Engineer: The target is a DUF6922 domain-containing protein from the Microgenomates group: MIKIPSKLQGILWSVPLNKIDLKVHKSYLTHQILMFGSFDDIKWLFNVYPNNDIKSIFIDKPQKIYTPEGFNFVKNFVLNLKDQNIPPKNYVNVIHSKS

The starting nanobody, numbered sequentially along its chain, is: QVQLVESGGGLVQAGGTLKLSCAASGSISDFASMAWYRQAPGKQRELVASILFTGSTNYADSVKGRFTISKDNAENTLYLRMNSLKPEDTAVYYCKASRYRGGKALDYWGQGTQVTVSS

The predicted pose of the binder on its target:
Amino acid sequence: MIKIPSKLQGILWSVPLNKIDLKVHKSYLTHQILMFGSFDDIKWLFNVYPNNDIKSIFIDKPQKIYTPEGFNFVKNFVLNLKDQNIPPKNYVNVIHSKS
Amino acid sequence: QVQLVESGGGLVQAGGTLKLSCAASGSISDFASMAWYRQAPGKQRELVASILFTGSTNYADSVKGRFTISKDNAENTLYLRMNSLKPEDTAVYYCKASRYRGGKALDYWGQGTQVTVSS
């Protein structure tokens, strides 16, 4: 049985930890942790789900919660997707300022 | 602030072997990725090899099968084992580490170590 670290409640604000189901909330957990989690939280995510599942959720189920910097880092250095043309408009929730 | 210090460069004959080390001043288990880059005179700095925290590796086509990237989290050290060296591998080799904090990537670079491969 996989225990969800209690510190994750601070970034999983839409669902109480005791009601999280790792199958039902897979997409929610993935996006929240990738954008808002510490690196230890991200390592936990990759211990829970296969790498390809995390990649598939990111690509196929985009969520508009990322900063431009967070999107770029997650895409290129966490998920190793630099060779794929993934437009940021479905991920970045704030228009990147011109300065 | 993280410091990265490369070592193990030097002069070697073609066909030879070198092992580069990159010692980090902090825990490398905190980096999302680490990489080796190189820059030959008059050329742009290019990626040689990278290793992600998942263990996934990537190599430039020019070094595949000859170079191996690895890391030792207990020793906080990144390695590049270079076999079958060619004169074309002559360059300054740089260590790079990328940390992820709060949705931002922070990149750290070493000072570089010279590798010279004589024919």

Analyst: Every structure and outcome here is a computed prediction, with no laboratory measurement behind it.

Engineer: The first round is D30L+F53L. The binder's Asp30, in CDR1, sits near the target's like-charged Asp40. Phe53, in CDR2, rests against the target's Phe39, Ile42, Lys43, Phe46 and Val78.

Analyst: The pair is predicted to impair binding, and no reliable pose emerges. Leucine may fill that largely hydrophobic patch less well, though either swap could be responsible.

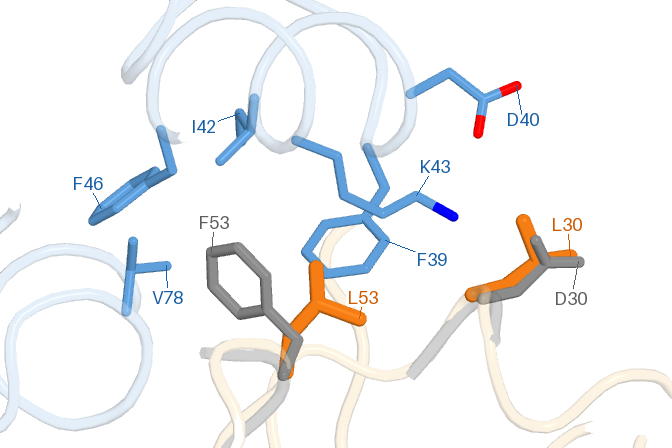
F53L+D30L laid onto the earlier pose near target Phe39, Asp40 and Phe46, with old side chains gray, new ones orange and target residues blue. Each close-up shows one of several predicted models, with close polar atoms joined by dashes; the text follows the consensus of the predictions, so the two can differ.

Engineer: What about F53G alone, at that same patch?

Analyst: It scores below the starting design, with its placement uncertain. Glycine removes the whole side chain, presumably leaving the hydrophobic surface uncovered.

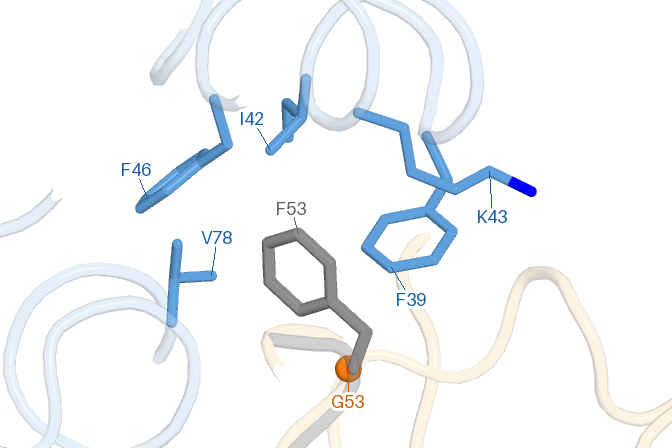
F53G laid onto the earlier pose, beside target Phe39, Ile42, Phe46 and Val78.

Engineer: And S29F? Ser29 in CDR1 makes a backbone hydrogen bond with the target's Lys43.

Analyst: That is predicted to be harmful. There is no dependable pose to inspect, but a bulky ring may suit this charged spot poorly.

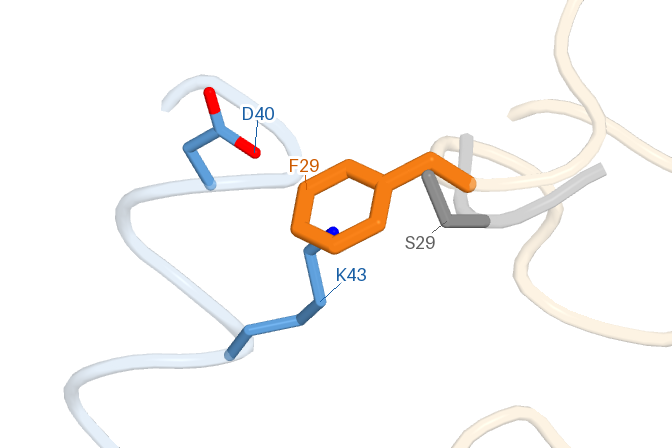
S29F laid onto the earlier pose, near target Asp40 and Lys43.

Engineer: Next is S33G, where the CDR1 serine only grazes the target's Phe77.

Analyst: It comes out behind in the prediction, without a settled pose. Glycine might loosen the loop and give up what little contact there is.

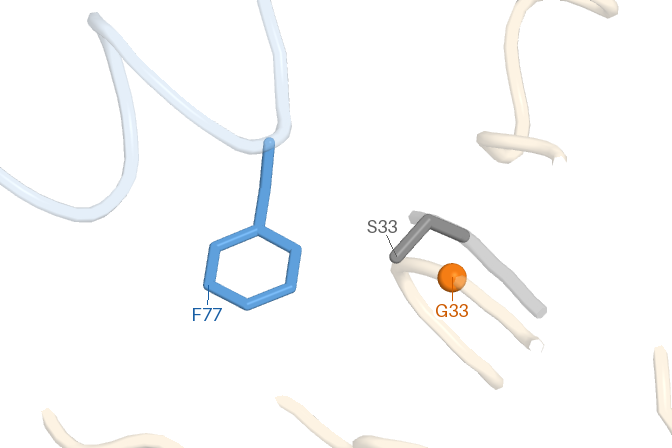
S33G beside target Phe77.

Engineer: In CDR3, how does S98D+G102P fare? Ser98 has no consistent partner, and Gly102 brushes the target's Met35.

Analyst: The pair is predicted to be harmless, scoring about level. Its pose is too uncertain to interpret, and the starting design stays.

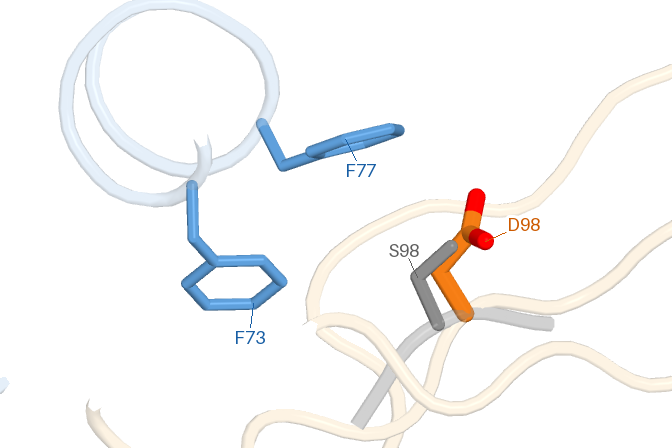
S98D near target Phe73 and Phe77.

Engineer: Consider A32W+N58T. Ala32 in CDR1 lies against the target's Phe39 and Phe73, while Asn58 in CDR2 hydrogen-bonds to its Asn80.

Analyst: This scores below the starting design and yields no trustworthy pose. Tryptophan may be too large there, or threonine may miss the hydrogen bond.

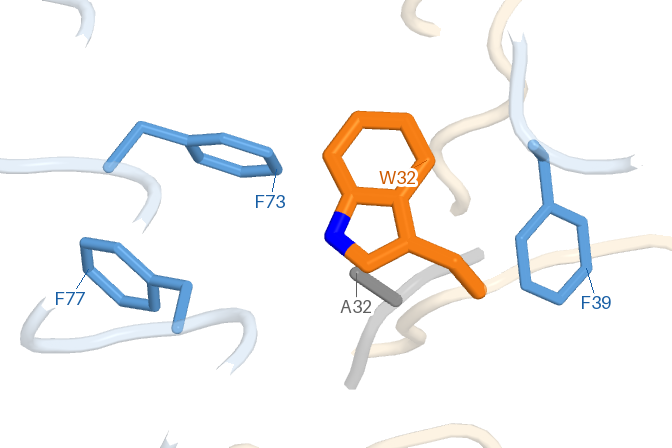
A32W among target Phe39, Phe73 and Phe77.

Engineer: What does F53W do where phenylalanine covers the patch around the target's Phe46?

Analyst: It is predicted to improve binding and is carried forward. Trp53 keeps the target's Phe39, Lys43, Phe46 and Val78, loses Ile42, and hydrogen-bonds to the Val78 backbone. Elsewhere, the binder's Ser98 gains target Phe73, while Thr54 leaves Phe46 and Asn58 loses its bond to Asn80. A broad ring carrying a hydrogen-bond donor probably offers what leucine and glycine cannot.

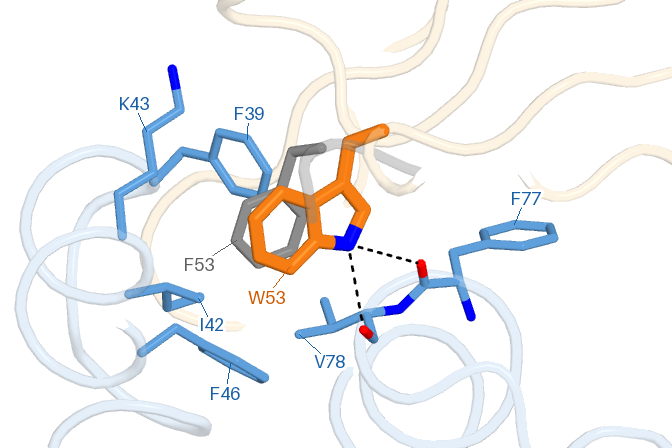
F53W with target Phe39, Ile42, Lys43, Phe46, Phe77 and Val78.

Engineer: Then S29T+N58D. Ser29 has its backbone bond with the target's Lys43, and Asn58 now just reaches its Lys82.

Analyst: Together they come out ahead in the prediction, giving the best design so far. Thr29 keeps the bond, and Asp58 forms a salt bridge with Lys82. That charge pairing is a plausible reason, though neither swap is isolated.

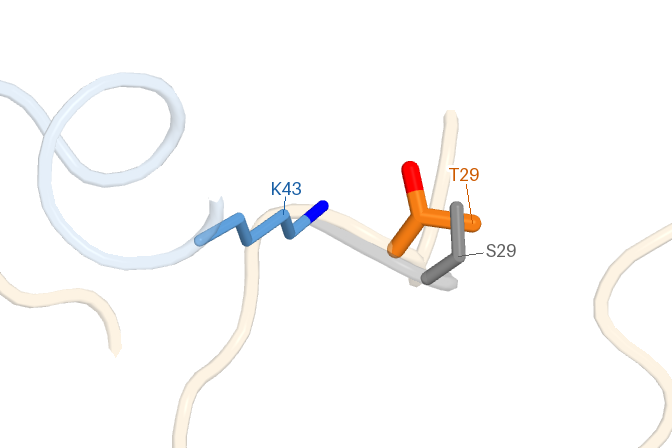
S29T next to target Lys43.

Engineer: What about S56G? This CDR2 serine hydrogen-bonds to the target's Asn80.

Analyst: It is predicted to impair binding. Gly56 has no lasting contact, and the binder's Ser98 leaves target Phe73, although Tyr100 gains a bond to the target's Met35 backbone. Losing the hydroxyl's bond likely contributes.

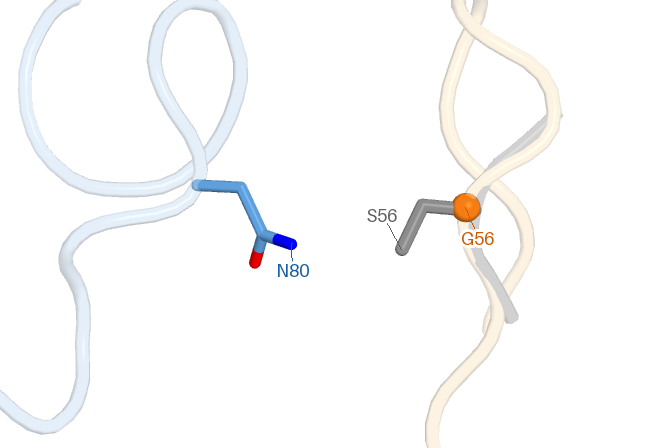
S56G beside target Asn80.

Engineer: And L52N, where the CDR2 leucine leans on the target's Phe77 and Asn80?

Analyst: That scores below the best design so far. Asn52 hydrogen-bonds to the Phe77 backbone, and other polar contacts appear, but the binder loses Trp53's packing against Val78 and Asp58's salt bridge. The new bonds apparently cannot replace hydrophobic packing that may also steady the loop.

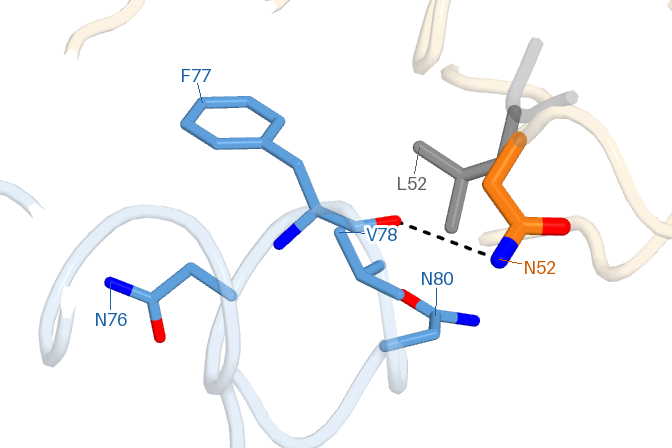
L52N near target Asn76, Phe77, Val78 and Asn80.

Engineer: Next comes F31I. Phe31 in CDR1 has only glancing contact with the target's Phe39.

Analyst: The swap is predicted to be harmful. Ile31 is just as peripheral, but the binder's Thr29 loses its Lys43 bond while Asp30 gains one to the Phe39 backbone. Phenylalanine may help shape the loop.

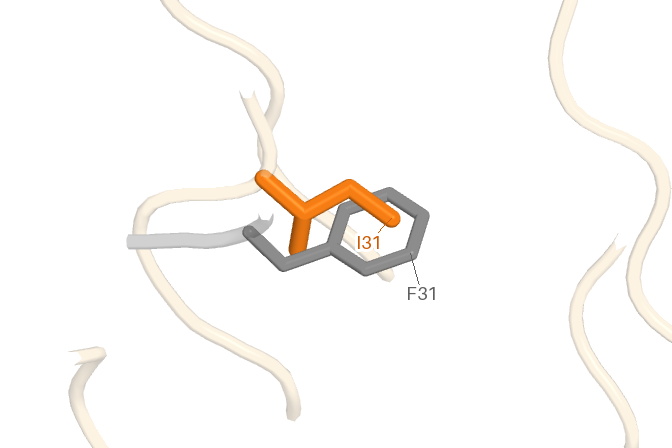
F31I, with no target residue close enough to be drawn.

Engineer: How about S33V? Ser33 now sits against the target's Phe77.

Analyst: It scores far above the best design so far and takes its place. Val33 touches the same residue, so no new partner explains the gain. A nonpolar, branched side chain probably suits that aromatic face better than serine or glycine.

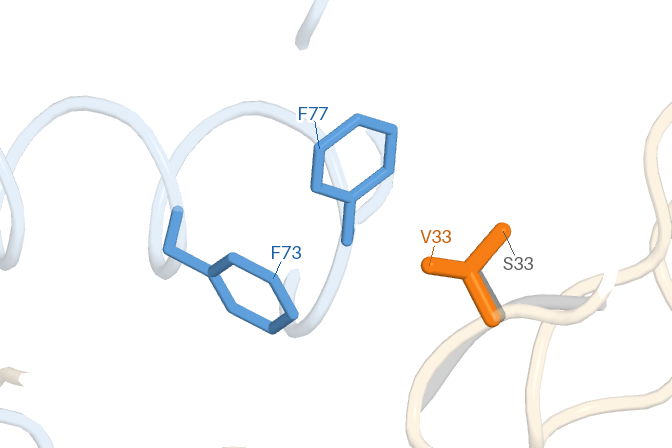
S33V with target Phe73 and Phe77.

Engineer: In CDR3, what does R101S do? Arg101 skims the target's Gly37 and Ser38.

Analyst: It is predicted to be helpful and is kept. Ser101 lightly touches both, plus Phe39, and the binder's Tyr100 now reaches target Val78. Perhaps a shorter side chain lets the loop settle.

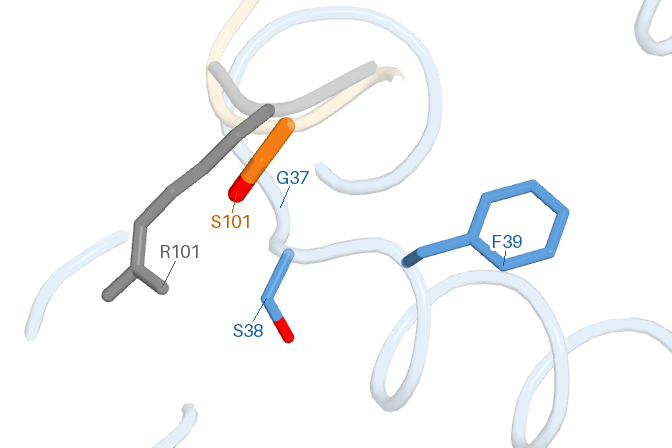
R101S near target Gly37, Ser38 and Phe39.

Engineer: Now T29V+S56W. Thr29 holds the backbone bond with the target's Lys43, and Ser56 is by now only just touching its Asn80.

Analyst: The pair comes out behind in the prediction. Trp56 lies against Asn80, but Val29 loses the bond, and the binder's Asp58 stops packing against Lys82. Small polar residues may suit these positions better, though the two effects cannot be separated.

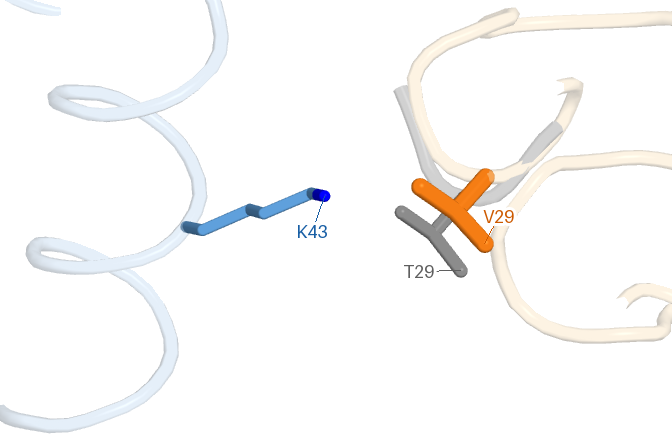
T29V beside target Lys43.

Engineer: What about Y100V+S101A? Tyr100 hydrogen-bonds to the target's Leu34 backbone and nestles among its Ile42, Gly70, Phe73, Val74 and Val78. Ser101 brushes the target from Gly37 to Phe39.

Analyst: This scores far below the best design so far. Val100 reaches only Phe39 and Phe73, and Ala101 has no regular partner. The binder's Ala105 loses its backbone bond with Glu69, though Ser56 regains its bond to Asn80. Losing tyrosine's reach and hydroxyl is the likelier cause.

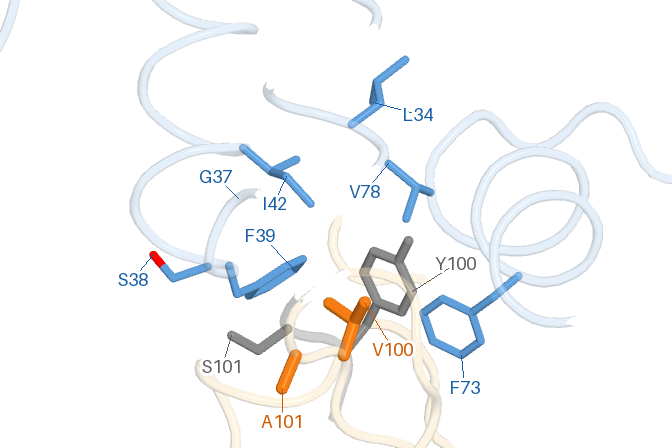
Y100V+S101A with target Leu34, Gly37, Phe39, Ile42, Phe73 and Val78.

Engineer: And D30V+A32V? Asp30 forms a salt bridge with the target's Lys43 but remains near its Asp40. Ala32 touches its Phe39 and Phe73.

Analyst: They are predicted to improve binding, and both are carried forward. Val32 adds the target's Phe77 and Val78, while Val30 grazes Phe39, shedding both the repulsion and the salt bridge. The binder's Tyr100 leaves Val78 and gains a bond to the Met35 backbone. Valine may fill space where tryptophan would crowd, but the credit belongs to the pair.

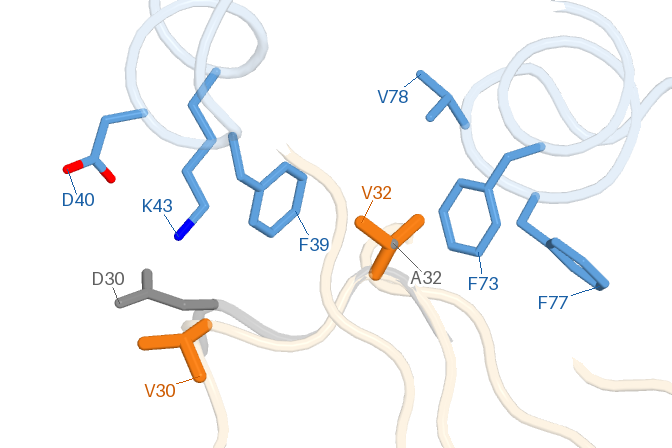
A32V+D30V with target Phe39, Asp40, Lys43, Phe73, Phe77 and Val78.

Engineer: What does Y100A do alone? Tyr100 now bonds to the backbones of the target's Leu34 and Met35 and contacts its Ile42, Phe73 and Val74.

Analyst: It is predicted to impair binding severely. Ala100 touches only Phe39 and Phe73. The binder's Gly103 gains a backbone bond with Gly70, but Ser98, Gly102 and Ala105 all lose contacts. Tyrosine therefore seems to anchor the whole CDR3 loop.

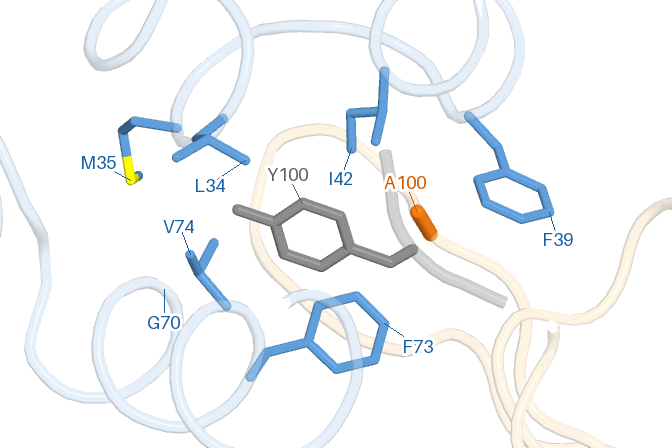
Y100A with target Leu34, Met35, Phe39, Ile42, Phe73 and Val74.

Engineer: Which design is best overall?

Analyst: The one carrying S29T+D30V+A32V+S33V+F53W+N58D+R101S, which scores far above the start and has a confidently predicted interface: QVQLVESGGGLVQAGGTLKLSCAASGSITVFVVMAWYRQAPGKQRELVASILWTGSTDYADSVKGRFTISKDNAENTLYLRMNSLKPEDTAVYYCKASRYSGGKALDYWGQGTQVTVSS

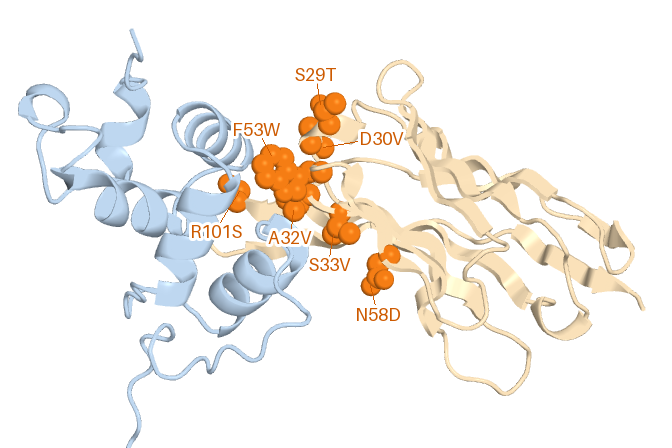
The whole final complex, target pale blue and binder pale orange, with side chains that differ from the start as orange spheres.

Engineer: So what does this target want from a binder?

Analyst: The predictions favor covering its hydrophobic helical surface with two large aromatics that also hydrogen-bond to its backbone. These are the binder's Trp53, against target Phe39, Phe46 and Val78, and Tyr100, against Ile42, Phe73 and Val74. Around the target's Phe77, they favor modest nonpolar side chains: Val33, Leu52 and, with less direct evidence, Val32.

At the edges, the predictions favor small polar residues at binder positions 29, 56 and 101, and an aspartate at 58 facing target Lys82, though the evidence for 29 and 58 comes largely from paired swaps. They argue against shrinking either aromatic anchor, placing glycine at 33 or 56, swapping Leu52 for asparagine or Phe31 for isoleucine, and adding a bulky ring at 29 or possibly 32.